Student: How does the starting nanobody sit on its target, a LysR substrate-binding domain-containing protein from Actinomycetes?

Target: MDDLLATVPGNGARTGIRLGTHPHILLGEWLRLLETELPYRAVDTSLDYSGAVLTHFLANDQVDVVFMGRVADHHAPPLPSGTTERVITIEPCGIALASTHPLASRGRVSLTDLAGETWIPPQGGDDGGTAMLRAACEAAGFTPRFRYAEVDFNSMVGFVAAGFAITLASPTWVPGDGVTVVALSSHSTDCYRVLRWRTATMPTSEIDILHRTYHKLYRSIVQRNTAALRWLADNPDSRPRLLDVPTG

Starting nanobody: QVQLVESGGALVQPGGSLRLSCAASGFTVRDASMRWYRQAPGKEREWVAAILWVGGKLTYEDSVKGRFTISRDDARNTVYLQMNSLKPEDTAVYYCAANTLRSLSGGYNVNARVHWGQGTQVTVSS

Backbone model:
């Protein structure tokens, strides 16, 4: 039994926040920032790459709020009863590939340019990303070859740098040695970053704090990434949209 | 195995002082955010004070500011709550909580956990 107090319900107030999330580059800094912005809340995390698993945790009251990625609604896990969703960021994705790749010097590529490539599929696979990518590639005239599923992030970077595979990359990707991100000319692969929460247990004021703190870090990591800044200047149609916290 | 053991709860008169201790094992208190909560009979648990992992910042609930001080002794792996000018409203079971942040595997796998002690009773009455 891990923590008897964590299983004892409080009357409408929790001493902590149970956050379901996929692992991502901003998570550690986000958790640190939340300590200063929500000093009265201890944050407990449940990690999974699968949006369906995270949404299941929400439905079964194992978490209070989920942070996840998804694509168009028709590929997303459905919202459980009593929950709601806010899209906080819309990110055009680029393509991460080896810096030695022939396409690495191009500012933009089309899906048809990638017809012969091997892909690391989106992790989790059920946020709609794999299905969306396959459908987009098939509309462009080819079937993508997916390999190396379920690799961790460091292994993924190594496979891409070595030229074994390409993958989708968000604007927050900080390139490692040997990896270049190029813009994709279509928006069919845009990623939605969303918060999902149970309305009875999470005050909207705390959702707003999660939203604002995530954006603060998003801006900070992009500002520190010279390659991302140059990429965004060269690709204005590929700028992430940081959606404002709703008023009132 | 993470354990938190609170001690120092007692019966004190209004205006008195008391120091609570939270001895930790299974982790280093310097590497965690440490918090005190309290729960009065029939009431919800409420936050009292924290010493945050980020910069060791000290924060307090408004009703205890200026009266309570949270501190940390790294050599003894112990967190304290010094409570001065005690009021009957401070009567509660006081709980220590640790919020740890750990890397599990891979670059992105960061996990946060909350651990609780069993509590110590503070009673402020004439």
């Amino acid at each position: 039994m891990d923590d008897l107090l964590a299983t004892v319900p409080g009357n409408g107030a929790r001493t902590g926040i149970r956050l379901g999330t996929h692992p991502h580059i901003l998570l550690g800094e986000w958790l640190r920032l939340l300590e200063t912005e929500l000093p009265y809340r201890a944050v407990d995390t449940s990690l999974d790459y699968s949006g369906a698993v995270l949404t299941h945790f929400l439905a079964n009251d194992q978490v209070d709020v989920v942070f996840m990625g998804r694509v168009a609604d028709h590929h997303a896990p459905p919202l459980p009863s009593g929950t709601t969703e806010r899209v906080i960021t819309i990110e055009p994705c680029g393509i991460a590939l080896a810096s030695t790749h022939p396409l690495a010097s191009r500012g933009r590529v089309s899906l048809t340019d990638l017809a012969g490539e091997t892909w690391i599929p989106p992790q989790g696979g059920d946020d709609g990303g794999t299905a969306m990518l396959r459908a987009a590639c098939e509309a462009a005239g080819f079937t993508p070859r997916f390999r190396y599923a379920e690799v961790d992030f460091n292994s993924m970077v190594g496979f891409v740098a070595a030229g074994f595979a390409i993958t989708l990359a968000s604007p927050t990707w900080v390139p490692g040695d040997g990896v270049t991100v190029v813009a994709l000319s279509s928006h069919s692969t845009d990623c939605y970053r969303v918060l999902r929460w149970r309305t009875a247990t999470m005050p909207t004021s705390e959702i707003d704090i999660l939203h604002r703190t995530y954006h603060k870090l998003y801006r900070s990591i992009v500002q520190r990434n010279t390659a991302a800044l140059r990429w965004l200047a060269d690709n204005p149609d590929s700028r992430p949209r940081l959606l404002d916290v709703p008023t009132g | 195995q993470v354990q938190l053991v609170e001690s120092g709860g007692a019966l004190v008169q209004p205006g008195g002082s008391l120091r609570l201790s939270c001895a930790a094992s299974g982790f280093t208190v310097r590497d965690a955010s440490m918090r005190w909560y309290r729960q009065a009979p029939g009431k919800e648990r409420e936050w009292v004070a924290a010493i945050l992992w980020v910069g060791g910042k000290l924060t307090y609930e408004d009703s205890v500011k200026g009266r309570f001080t949270i501190s940390r002794d790294d050599a003894r792996n112990t967190v304290y709550l010094q409570m001065n000018s005690l009021k009957p409203e401070d009567t509660a079971v006081y709980y220590c909580a640790a919020n740890t942040l750990r890397s599990l595997s891979g670059g992105y796998n960061v996990n946060a956990r909350v651990h609780w002690g069993q509590g110590t009773q503070v009673t402020v009455s004439s």

Tutor: All structures and binding effects here are predictions, not experimental findings. Numbering runs sequentially along each chain, without an antibody scheme.

The nanobody lies along target Pro39 to Thr45, a loop leading into a strand. Binder Arg35 in CDR1, Tyr37 in the framework, and Asn99, Ala112 and Arg113 in CDR3 hydrogen-bond to that stretch's backbone. CDR2 rests against the target helix carrying Arg32 and Glu35, and framework residues cover target Thr15. This design is our first incumbent, the best so far, on which mutants are built.

Student: What happens with Arg35Thr and Tyr108Ala?

Tutor: The mutant is expected to be a far weaker binder. Binder Arg35 normally bonds to the backbone of target Pro39 and Arg41, while binder Tyr108 rests against target His24, Ile25 and Phe153. Shorter side chains probably cannot reach these partners, but no reliable pose emerges, and the two effects cannot be separated.

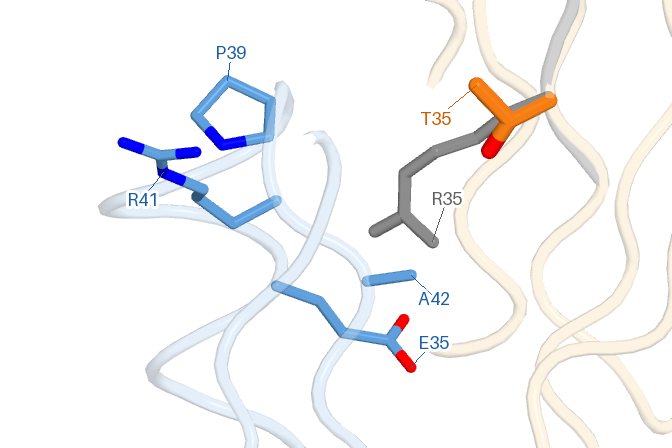
Arg35Thr overlaid on the earlier pose near target Pro39, Arg41 and Ala42, with the old side chain gray, the new one orange and target residues blue. In every panel, a dashed line is a polar contact in that particular model; a bond that most other predictions lack is treated as absent in the text.

Student: And Arg35Met with Trp53His?

Tutor: The modelled interaction gets much weaker. Methionine lacks arginine's hydrogen-bond donors, and histidine offers target Arg32 less surface than tryptophan does. Either could matter, since the mutant cannot be placed with confidence.

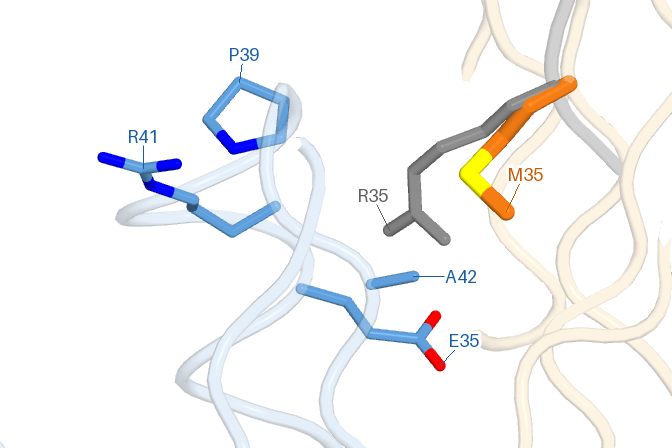
Arg35Met overlaid on the earlier pose near target Glu35, Pro39, Arg41 and Ala42.

Student: What about Ser33Tyr with Asn99Tyr?

Tutor: This pair is predicted to diminish binding greatly. In the incumbent, Ser33 hydrogen-bonds to target Glu35, and Asn99 to the backbone of target Val43. Bulky rings may crowd these sites, although there is no trustworthy pose to confirm it.

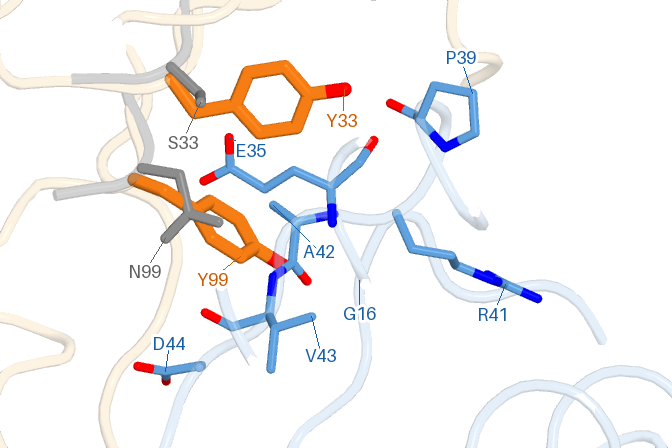
Ser33Tyr and Asn99Tyr overlaid on the earlier pose near target Glu35, Ala42 and Val43.

Student: What does Tyr108Pro do alone?

Tutor: Predicted binding is about the same, so the incumbent stays. Proline gives up the ring's packing without finding a steady partner. Elsewhere, binder Arg35 gains a salt bridge to target Glu35, and binder Arg45 meets target Val8, which may compensate. The tyrosine appears dispensable.

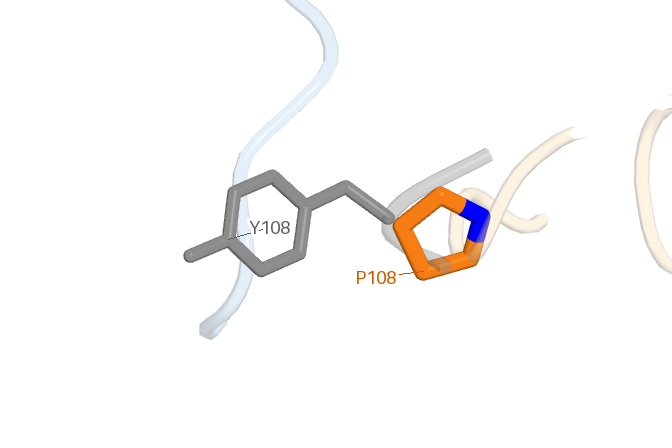
Tyr108Pro, with the old binder overlaid on the new pose.

Student: How do Trp53Arg and Asn111Ile fare?

Tutor: They are predicted to boost binding, and this mutant becomes the incumbent. Where tryptophan lies against target Arg32, arginine instead forms a salt bridge with target Glu35. Binder Ile111 loses asparagine's hydrogen bond to target Thr45, only grazing it and Leu47, while binder Val110 gains packing against target Leu31. The charge pairing is a plausible cause, but neither substitution is tested alone.

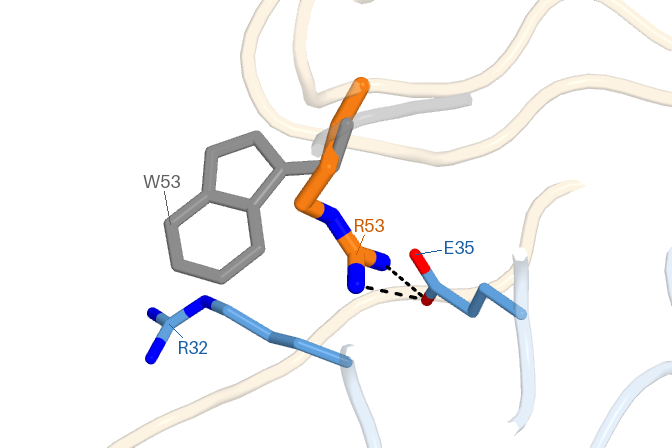
Trp53Arg beside target Arg32 and Glu35.

Student: What about Asn109Gly?

Tutor: The modelled interaction is essentially unchanged, and the substitution is not kept. This CDR3 asparagine sits against target Pro23 and Leu47, which glycine hardly reaches, so that packing seems to be worth little.

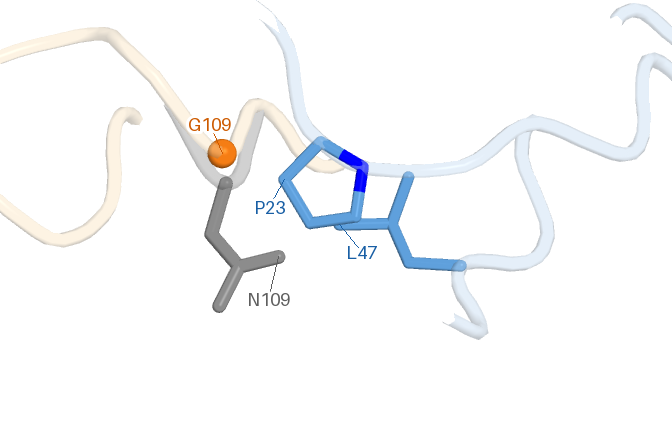
Asn109Gly beside target Pro23 and Leu47.

Student: And Asn109Gly together with Val54Asp?

Tutor: That mutant is expected to be a stronger binder, and both substitutions enter the incumbent. Binder Val54 has no consistent partner, whereas aspartate forms a salt bridge with target Arg32. Binder Arg53 now lies near that same positive residue, so the acid may also ease their repulsion. Binder Gly109 holds no lasting contact, and since that substitution alone is neutral, Val54Asp probably supplies the gain.

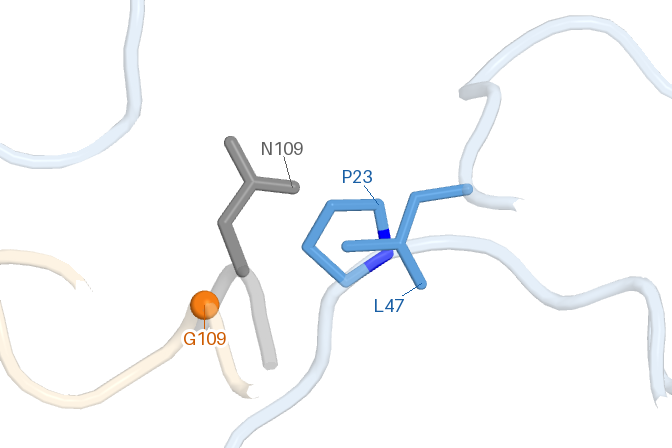
Asn109Gly in the double mutant, with target Pro23 and Leu47.

Student: What do Arg30Ser and Leu58Lys do?

Tutor: They leave predicted binding about level, and the incumbent stands. Neither position, in CDR1 and CDR2 respectively, engages the target steadily before or after, which probably explains the tolerance.

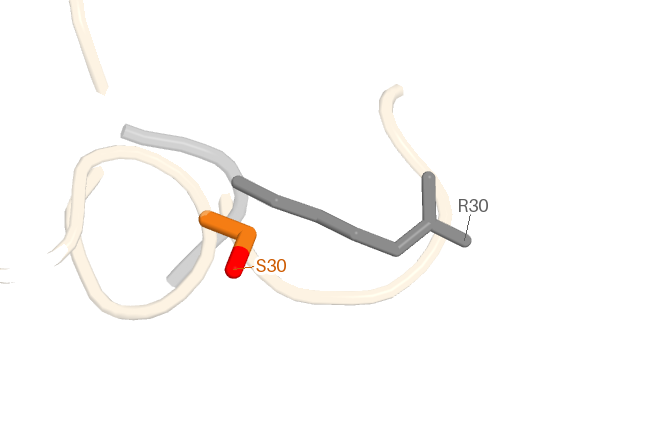
Arg30Ser on the binder, with no target residue close enough to show.

Student: How about Thr59Ile with Asn99Pro?

Tutor: The modelled interaction gets far weaker. Isoleucine keeps threonine's packing against target Pro39. Proline, which cannot donate a hydrogen bond, loses the bond to target Val43 and the contact with Ala42, merely brushing Glu35. Binder Tyr37 also loses its bond to the backbone of target Thr15, and new packing elsewhere does not make up the difference. Asn99Pro is the likelier cause, though it is not isolated.

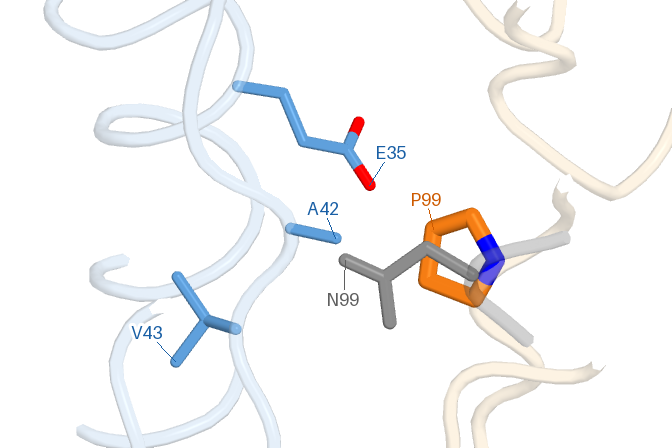
Asn99Pro beside target Glu35, Ala42 and Val43.

Student: What comes of Arg53Asn and Arg113Lys?

Tutor: Together they are predicted to diminish binding. Neutral asparagine cannot keep the salt bridge to target Glu35, and the bridge from binder Asp54 to target Arg32 disappears too. Lysine preserves the charge at binder position 113 but loses the hydrogen bond to the backbone of target Thr45. Either site could account for the decline.

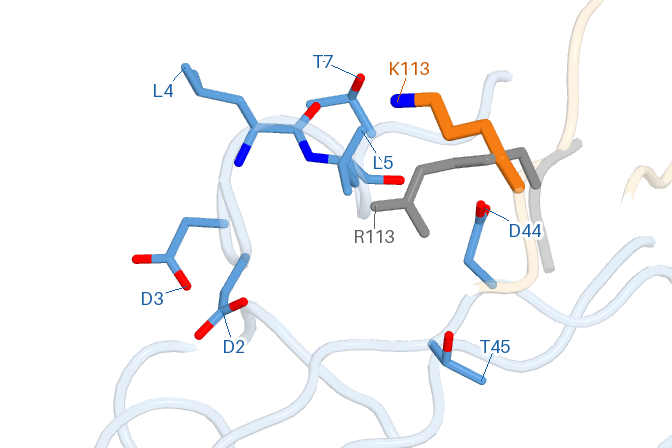
Arg113Lys near target Asp44, Thr45 and N-terminal residues including Asp2 and Asp3.

Student: And Ile111Leu?

Tutor: Binding is expected to stay much the same, so isoleucine remains. Both side chains only skim target Thr45, suggesting there is no snug pocket here to distinguish their shapes.

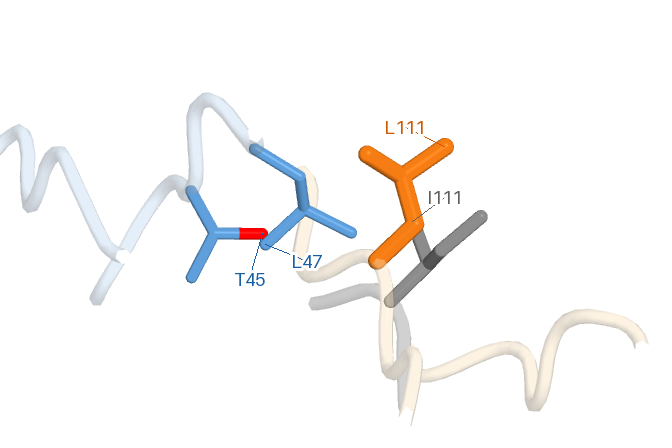
Ile111Leu beside target Thr45 and Leu47.

Student: What about Asn99His with Tyr108Pro?

Tutor: This mutant is expected to be a weaker binder. Binder Pro108 still meets target His24 and Phe153, and adds Pro23, but histidine loses asparagine's bond to target Val43. Hydrogen bonds from binder Ser33 to target Glu35 and from binder Tyr37 to target Thr15 also go. Because Tyr108Pro is neutral in the starting design, suspicion falls on Asn99His, whose ring may fit poorly against the strand.

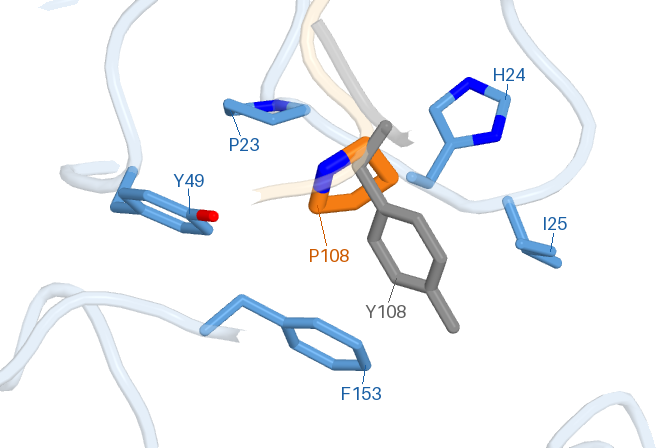
Tyr108Pro near target Pro23, His24, Ile25 and Phe153.

Student: What does Ala50Ile do?

Tutor: With this CDR2 substitution, the modelled interaction gets weaker. Alanine and isoleucine both make only glancing contact with target Pro39, so the contacts do not explain it. The larger, branched side chain might disturb its neighbours within the binder.

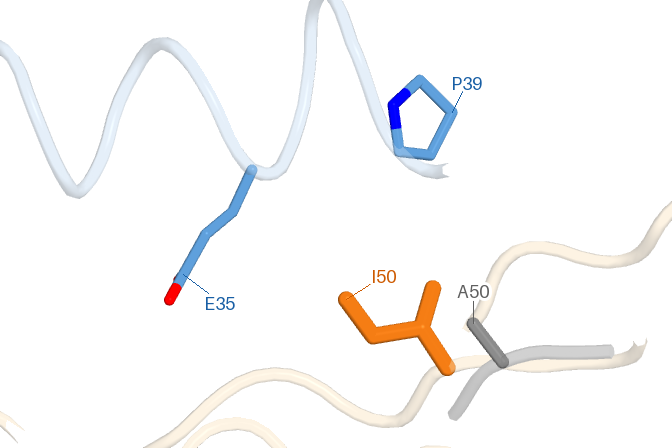
Ala50Ile near target Glu35 and Pro39.

Student: And Ser33Tyr with Arg113Leu?

Tutor: They are predicted to diminish binding sharply, leaving no dependable pose. Leucine's side chain cannot replace arginine's bond to the backbone of target Thr45, and tyrosine may be too large for serine's place by target Glu35. Both mutants containing Ser33Tyr fare very poorly, but each carries another substitution.

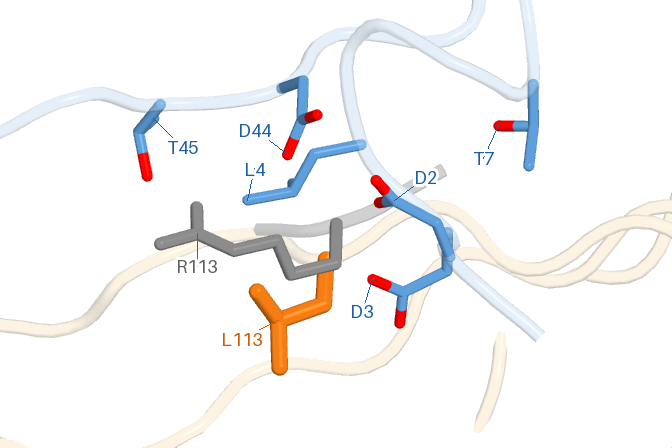
Arg113Leu overlaid on the earlier pose near target Asp2, Asp3, Asp44 and Thr45.

Student: What happens with Ser103Arg?

Tutor: It is predicted to boost binding and joins the incumbent. Neither serine nor arginine at this CDR3 position contacts the target consistently, and binder Val110 even loses its packing against target Gly28. The contacts leave the gain unexplained; an effect on loop shape or longer-range electrostatics is only a guess.

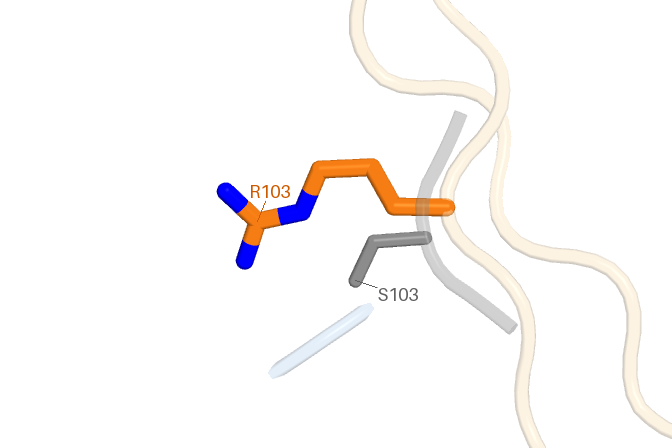
Ser103Arg on the binder, with no target residue close enough to show.

Student: Which design comes out best overall?

Tutor: The one carrying Trp53Arg, Val54Asp, Ser103Arg, Asn109Gly and Asn111Ile. It is expected to be a far stronger binder than the starting design, and its interface is modelled with confidence.

Final nanobody: QVQLVESGGALVQPGGSLRLSCAASGFTVRDASMRWYRQAPGKEREWVAAILRDGGKLTYEDSVKGRFTISRDDARNTVYLQMNSLKPEDTAVYYCAANTLRRLSGGYGVIARVHWGQGTQVTVSS

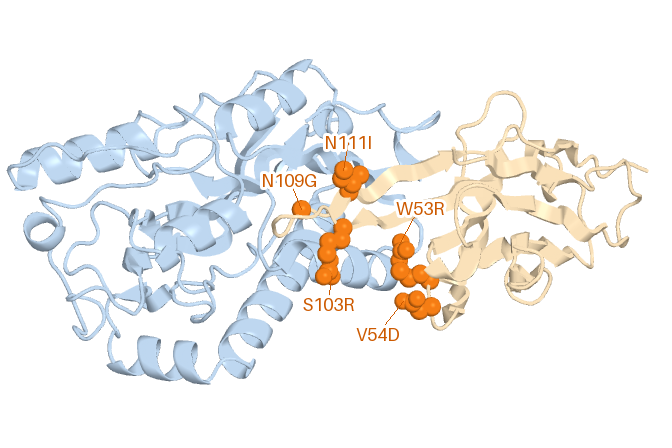
The final complex, with the target pale blue, the binder pale orange and side chains that differ from the start as orange spheres.

Student: So what does this target want from a binder?

Tutor: The predictions favor hydrogen bonds to the target's backbone from Pro39 to Thr45. On the binder, that means keeping long donors at Arg35 and Arg113, a compact amide at Asn99, the hydroxyl of Tyr37 and the backbone pairing of Ala112. The evidence for these comes from contacts and paired substitutions, so their individual weights are uncertain. Around them, binder Trp47, Leu101, Val110, Val114 and Trp116 supply nonpolar packing.

At the target helix, the predictions favor complementary charges, with binder Arg53 facing target Glu35 and binder Asp54 facing target Arg32, alongside a small polar residue at binder position 33. They also prefer arginine at binder position 103, for unclear reasons.

Binder positions 30, 58, 108, 109 and 111 tolerate at least some change. The modelling argues against extra bulk at 50, probably against rings at 33 and 99, and against giving up the arginines that bond to the target's backbone, perhaps even for another positive residue.